Mutations in a minibinder against an N-acetylmuramoyl-L-alanine amidase domain-containing protein

The target was an N-acetylmuramoyl-L-alanine amidase domain-containing protein.

Target sequence: MPPGDLRAISLHWTAYDYERFFPAYHFCLTGARDVIVHHTHDLRENMRDVRIDAGAPYAAHTRGRNSWSIGISIAAMQDATPADFGAYPITQAQREAMCVVAAALARFYRIVPEAVRTHAEAALDDGYFGAGSDDLRWDIARFAPSPEPLVPAEAIACGAWFRERVRALLG

Starting minibinder sequence: MSKKDLKAFKRNLLIHLLIAKMADSKKFTIRLNQGERERGVSKELVEKIIKKYFSDFKVTQEDDGTFNIEIFKDN

Co-folded model of the target and the binder:
Amino acid sequence: MPPGDLRAISLHWTAYDYERFFPAYHFCLTGARDVIVHHTHDLRENMRDVRIDAGAPYAAHTRGRNSWSIGISIAAMQDATPADFGAYPITQAQREAMCVVAAALARFYRIVPEAVRTHAEAALDDGYFGAGSDDLRWDIARFAPSPEPLVPAEAIACGAWFRERVRALLG
Amino acid sequence: MSKKDLKAFKRNLLIHLLIAKMADSKKFTIRLNQGERERGVSKELVEKIIKKYFSDFKVTQEDDGTFNIEIFKDN
Repeated sequence: MPPGDLRAISLHWTAYDYERFFPAYHFCLTGARDVIVHHTHDLRENMRDVRIDAGAPYAAHTRGRNSWSIGISIAAMQDATPADFGAYPITQAQREAMCVVAAALARFYRIVPEAVRTHAEAALDDGYFGAGSDDLRWDIARFAPSPEPLVPAEAIACGAWFRERVRALLG
Repeated sequence: MSKKDLKAFKRNLLIHLLIAKMADSKKFTIRLNQGERERGVSKELVEKIIKKYFSDFKVTQEDDGTFNIEIFKDN
């Protein structure tokens, strides 16, 4: 891997209200309607294998997947469950803003849309997603609540929605 | 501030300007934190760079060095 490359974009939500963000991400999107983009980590921090010199700073957004990778988060989903999103549901304005940020980064760093993935998709691939685990990592596997149990196909579908929107923005 | 850090700041600013260009909204707000390594960047330099891409914008700088940038797009 050549140094200085970024090849992946990981999509998250904070699981907090619309105004609070965390320093685990390069970009944090606050606000429910008038979204504000916060740049919180230097992208250069993740332009490396983060396992080498693990004490040096980097955005630690996705377990096992931080090397050469950008983390973007939406401030939403405090106390949400798959059946009840609570007071701070993810909004369409937030999803669109996230797609715009991801598309701009993808264009700037020549990241293929297939490398734009949610934390839930990473969790699915790495074996820590879904029912039967106390470490349920489901950002972003649903856009609206449902009484049905959360299933892997939903995580894939939401990720595909982001990738398709990113493709459309790239033209 | 090193030449490398200045270049990284300019790159980050350009990424945000691309985001603003791609967004549908008439007003786009950016908060660009200026870390300790980037403390030498002036508001005037930020404005000079933005002016290359947008005609209607407002830049303010907070006490901690953070730039607040509002970009207004024509209709």

Every structure and effect described here was predicted, and none was measured.

The binder mutation M22N was predicted to weaken binding greatly, so the starting design remained the incumbent, the best design so far. Met22, in the binder's first helix, had rested against target Ala103, Ala104 and Leu169, whereas the mutant could not be placed reliably on the target. The short, polar asparagine was probably a poor match for this nonpolar patch.

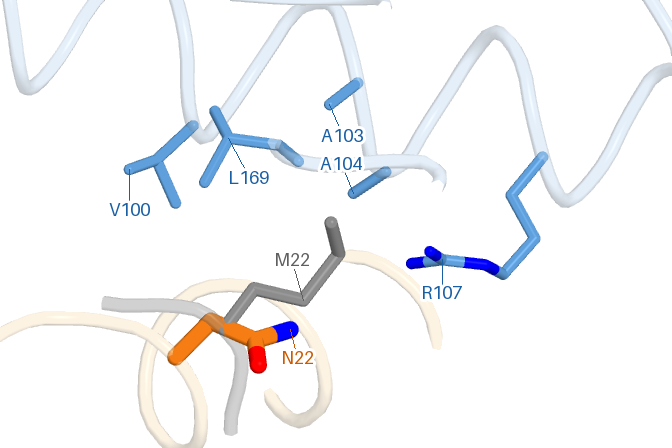
M22N beside target Ala103, Ala104 and Leu169, with the old side chain in gray, the new one in orange and target residues in blue. In every panel, a dashed line is a polar contact in that particular model; some don't hold up in repeat predictions, and the text doesn't count them.

R31K/N33M, in the binder's first strand, was predicted to improve binding and became the incumbent. Lys31 kept the arginine's backbone hydrogen bonds to target Val37 and His39 and its contact with His38, and also reached target Ile36. Where Asn33 had only grazed target His39, Met33 formed a backbone hydrogen bond with it and lay against target Thr40. Binder Glu38 also gained a salt bridge to target Arg44. Longer pairing between the binder and target strands may explain the gain, but neither mutation was tested alone.

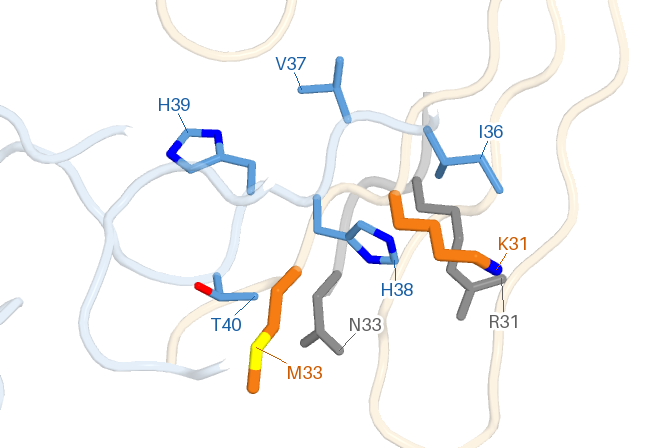
R31K/N33M alongside the target segment from Ile36 to Thr40.

With I19L, in the first helix, the modelled interaction became much weaker. Binder Ile19 had nestled against target Val100, Val101 and Ala104, and the mutant gave no dependable bound arrangement. Leucine matches isoleucine in size and is similarly nonpolar but branches farther from the backbone, suggesting that this site was sensitive to shape.

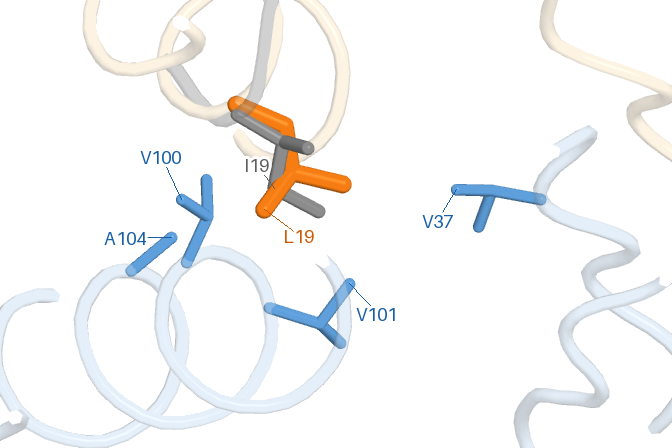
I19L with target Val37, Val100, Val101 and Ala104.

The double mutant I19L/E38Q was also predicted to bind far worse. Here Leu19 met target Val100, Val101 and Ala104 as isoleucine had. In the binder's second helix, Gln38 lost both the glutamate's salt bridge to target Arg44 and its close approach to the like-charged target Asp42, while binder Arg37 paired with target Glu45. These contacts did not clearly explain the result, although I19L alone had been enough to cause a large predicted loss.

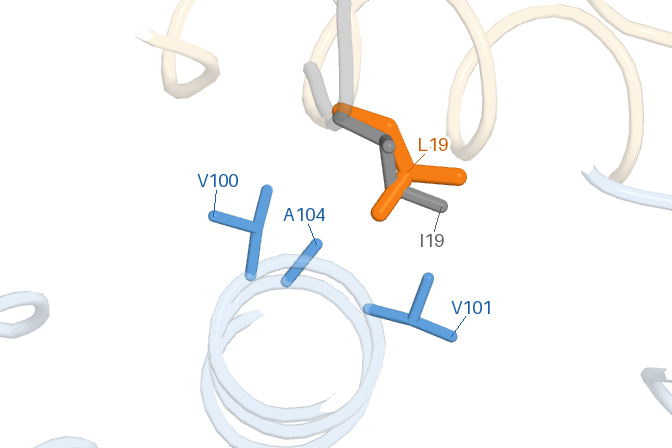
I19L in the double mutant, with target Val100, Val101 and Ala104.

R11Q, in the first helix, was predicted to impair binding. Binder Arg11 had leaned on target Phe108 and hydrogen-bonded to its backbone; Gln11 kept only the packing. Binder Leu14 and Leu18 also lost contact with Phe108. The shorter glutamine may have lacked the reach to anchor the helix to the target backbone.

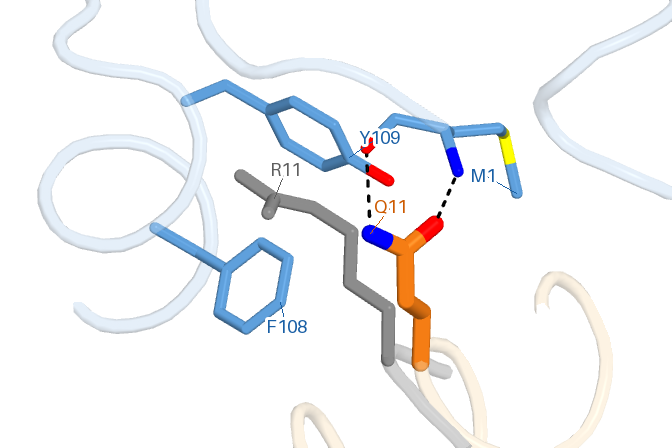
R11Q near target Met1, Phe108 and Tyr109.

N12A, one position along the helix, was predicted to strengthen binding and was carried forward. Binder Asn12 had pressed against target His39, which Ala12 hardly reached. Elsewhere, binder Met33 gained contact with target Phe21, and binder Glu38 lost its salt bridge to target Arg44. The contacts gave no clear reason for the gain; alanine may have helped by favoring the helix or by removing a polar group from a tight space.

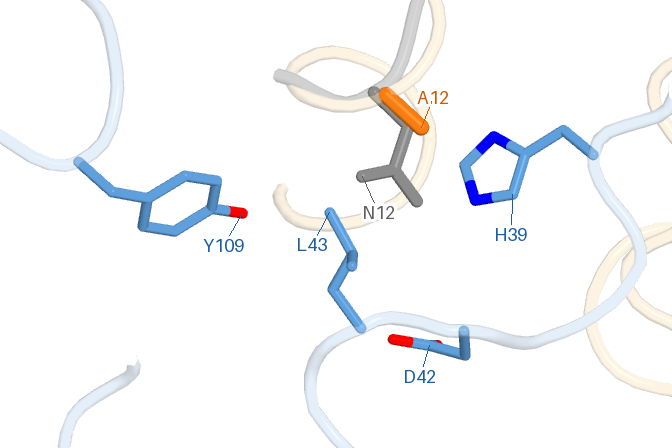
N12A with target His39, Asp42, Leu43 and Tyr109.

On this new incumbent, A8N in the first helix was predicted to be harmful. Asn8 preserved the alanine's contact with target Arg44 and added a hydrogen bond to target Asp42, and the salt bridge from binder Glu38 to Arg44 returned. However, binder Arg11 lost its hydrogen bond to the backbone of target Phe108. The added polar contacts thus brought no net benefit, for reasons that remained unclear.

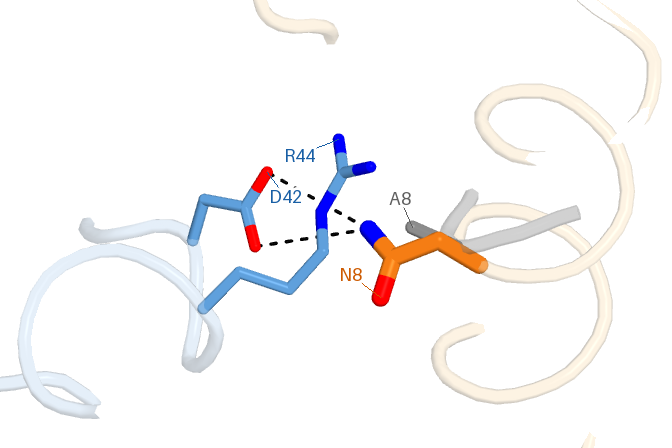
A8N beside target Asp42 and Arg44.

The strand mutant L32D/M33Q was predicted to bind much worse. Binder Leu32 had lain against target His39, but Asp32 made no lasting contact. Gln33 only brushed target Glu45, giving up the methionine's contacts with target Phe21 and Thr40 and its backbone bond to His39. Target Val37 now hydrogen-bonded to the backbone of binder Lys27 instead of Lys31. Replacing both nonpolar side chains with polar ones appeared to have disturbed the alignment of the paired strands.

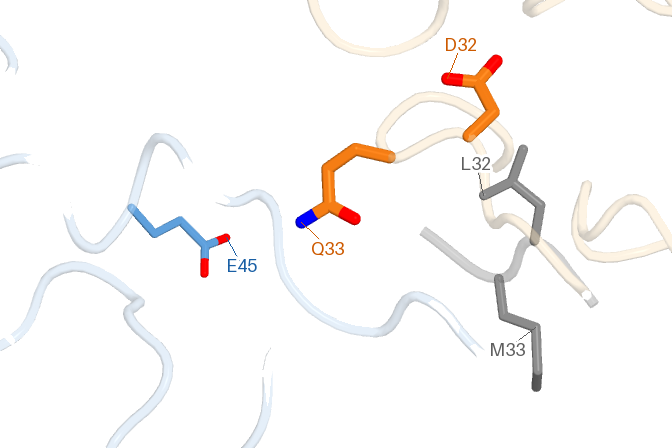
L32D/M33Q near target Glu45, with the old binder superimposed on the new pose.

I15W was predicted to impair binding severely. Ile15, in the binder's first helix, had fitted against target Leu105, Phe108 and Tyr109, and no trustworthy complex emerged for the mutant. Although tryptophan is hydrophobic, its rigid double ring was probably too bulky for the space among these side chains.

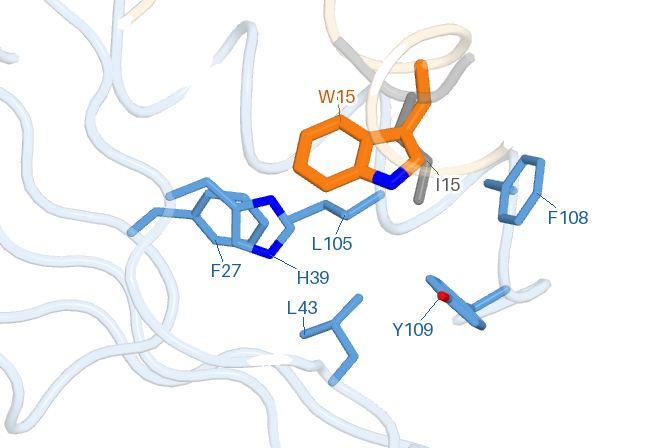
I15W among target Phe27, His39, Leu43, Leu105, Phe108 and Tyr109.

One helical turn away, I19W likewise made the modelled interaction far weaker. Binder Ile19 had contacted target Val101 and Ala104 in the incumbent, while the mutant's position on the target was uncertain. Together with the leucine result, this suggested a closely fitting site that tolerated neither extra bulk nor different branching.

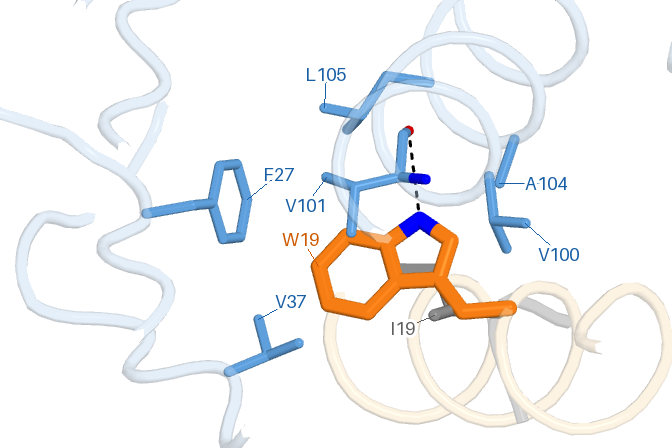
I19W among target Phe27, Val37, Val100, Val101, Ala104 and Leu105.

D5F/L14M, both in the first helix, was predicted to be very harmful. Binder Asp5 had formed a salt bridge with target Arg44, and binder Leu14 had touched target Phe108; neither replacement held a stable contact. Binder Arg11 also lost its hydrogen bond to Phe108 and its contact with target Tyr109. The helix seemed to have loosened at two places, though the share due to each mutation was unknown.

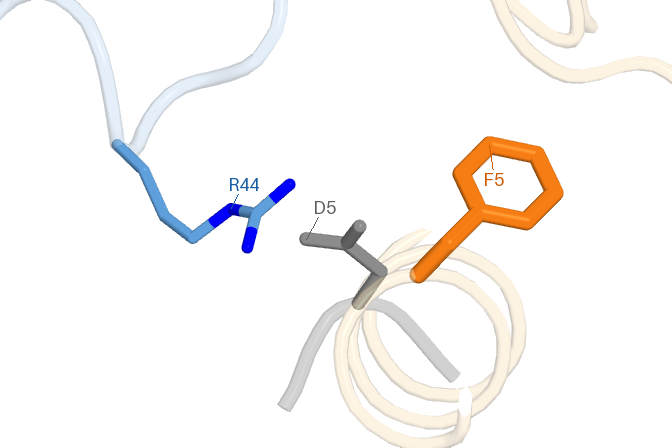
D5F beside target Arg44.

I30L, in the first strand, was predicted to weaken binding sharply. Binder Ile30 had scarcely reached target Val37, whereas Leu30 packed against it. Binder Glu38 regained its salt bridge to target Arg44, and binder Arg11 lost contact with target Tyr109. These changes did not account for so large an effect. One possibility was that isoleucine, which favors strands more than leucine does, supported the binder's own fold.

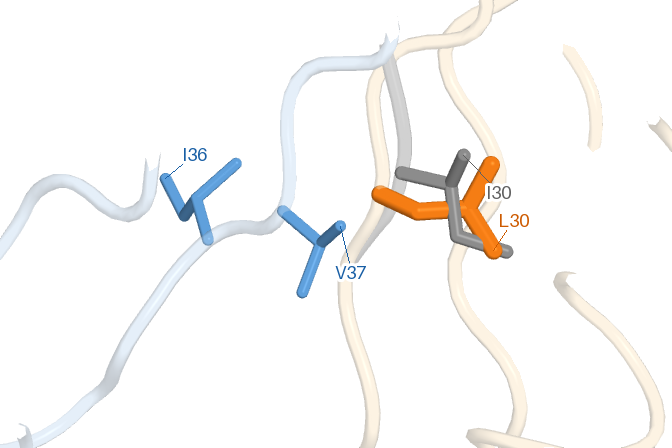
I30L with target Ile36 and Val37.

The mutant K4L/A23G was predicted to bind far worse than the incumbent. Lys4, in the binder's first helix, had made marginal contact with target Arg44, which Leu4 did not maintain, and loop position 23 skimmed target Val100 with either residue. The clearer losses lay elsewhere: binder Ala8 left Arg44, and binder Arg11 lost its hydrogen bond to target Phe108 and its contact with Tyr109. This pointed to an indirect effect on the seating of the helix, attributable to neither mutation individually.

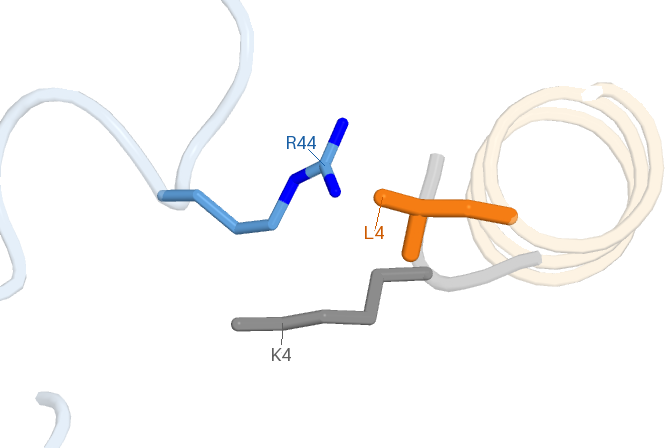
K4L near target Arg44.

A8N/E38Q was predicted to be helpful, and both mutations entered the incumbent. Asn8 again added a hydrogen bond to target Asp42 while retaining contact with target Arg44. Binder position 38 had no persistent target contact before or after. Binder Gln34 gained a backbone hydrogen bond with Asp42, although binder Met33 withdrew from target Phe21 and Thr40. Because A8N alone had been predicted to harm the same incumbent, E38Q made the difference in this setting. Removing a negative charge near Asp42 may have let the binder settle more favorably against that target loop.

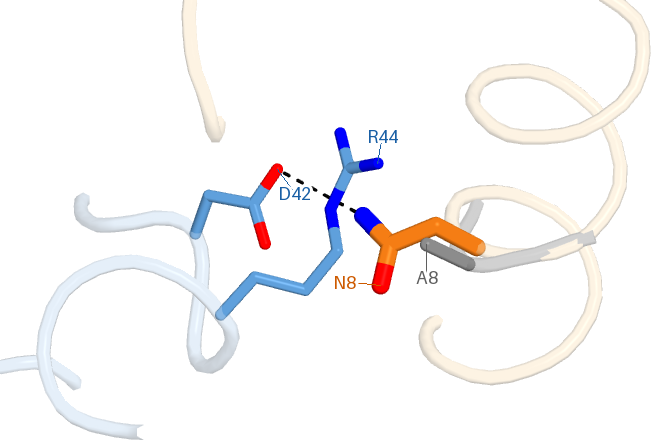
A8N in the double mutant, with target Asp42 and Arg44.

M22A was predicted to impair binding greatly. Binder Met22 had reached target Ala104 and Leu169, but Ala22 made only glancing contact with target Val100. The binder shifted on the target, and its Gln34 lost contact with target His39 and Asp42, including the backbone hydrogen bond. As with asparagine, the result suggested that position 22 needed a long nonpolar side chain.

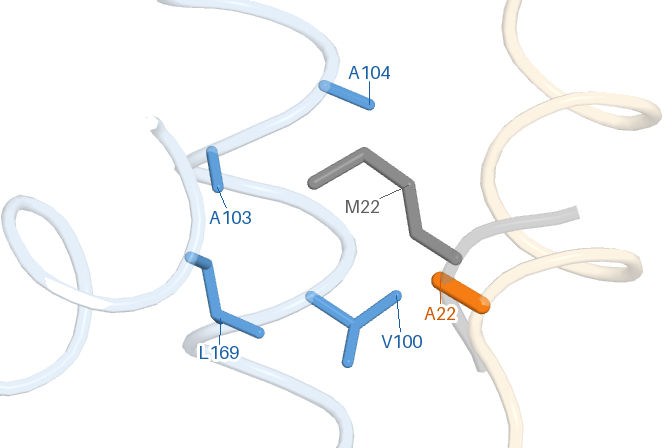
M22A with target Val100, Ala103, Ala104 and Leu169.

K4E/A23S was predicted to be harmless, leaving binding about the same, and the incumbent was retained. Binder positions 4 and 23 remained at the fringe of target Arg44 and Val100, respectively. Their tolerance of these polar replacements fitted a peripheral location, although K4L/A23G had indicated that they could not both be changed freely.

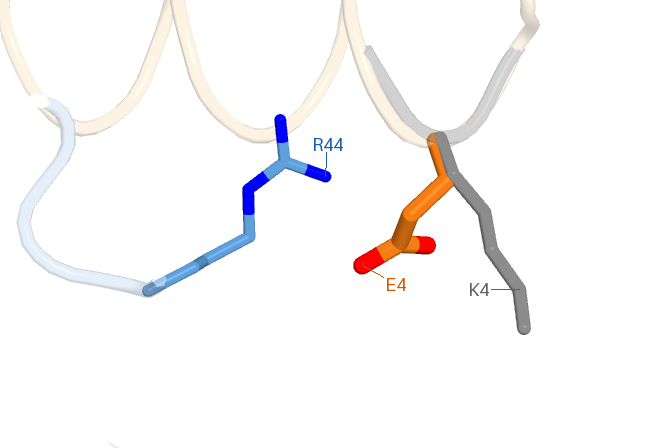
K4E near target Arg44.

With N8D/A12L, in the first helix, the modelled interaction grew much weaker, and the mutant was set aside. Asp8 traded the asparagine's hydrogen bond to target Asp42 for a salt bridge to target Arg44. Leu12 pressed against target His39, which alanine had hardly touched, while binder His16 and Met33 lost their hydrogen bonds to that histidine. Leucine may have crowded His39, or aspartate may have been unfavorable near Asp42; the two effects were not separated.

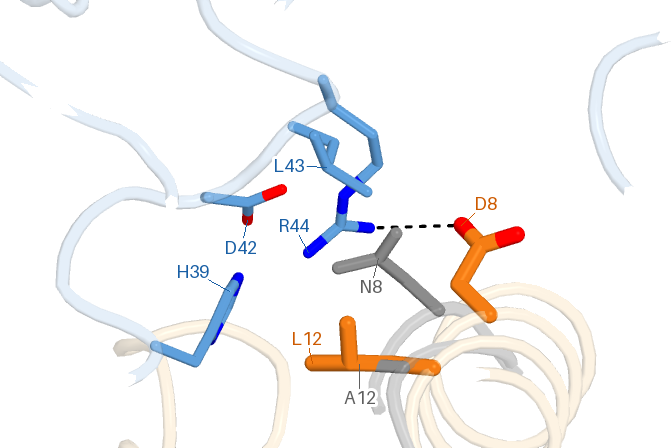
N8D/A12L with target His39, Asp42, Leu43 and Arg44.

The best design overall carried A8N/N12A/R31K/N33M/E38Q. It was predicted to bind far better than the starting design, and its interface was modelled with confidence.

Final sequence: MSKKDLKNFKRALLIHLLIAKMADSKKFTIKLMQGERQRGVSKELVEKIIKKYFSDFKVTQEDDGTFNIEIFKDN

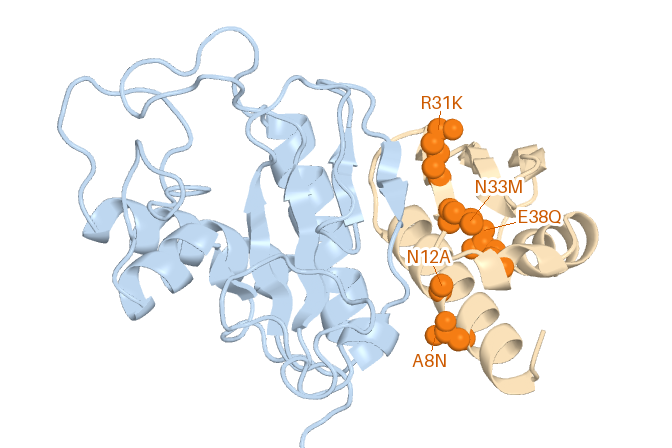
The final complex, with the target in pale blue, the binder in pale orange and the side chains that differ from the start as orange spheres.

Taken together, the predictions favored a binder helix with closely fitted nonpolar side chains: Ile15 against target Leu105, Phe108 and Tyr109, Ile19 against target Val100, Val101 and Ala104, and the long Met22 against target Ala104 and Leu169. Binder Leu14 and Leu18 flanked this row, and arginine was preferred to glutamine at binder position 11, beside target Phe108. The predictions also favored a binder strand paired with target Val37 and His39 through the backbones of Thr29, Lys31 and Met33, with isoleucine at position 30 and nonpolar residues at 32 and 33. Around target His39, the best design combined a hydrogen bond from binder His16 with a small alanine at position 12. At the target's charged loop, binder Asp5 paired with Arg44, while binder Asn8 and the backbone of Gln34 bonded to Asp42; Asn8 was favored only together with neutral Gln38.

The changes the predictions argued against in the binder were tryptophan at 15 or 19, leucine for isoleucine at 19 or 30, and a short side chain at 22. L32D/M33Q, D5F/L14M, K4L/A23G and N8D/A12L were disfavored as pairs. In these models, an extra salt bridge or a larger hydrophobic residue was no substitute for a snug helix and an intact strand pairing.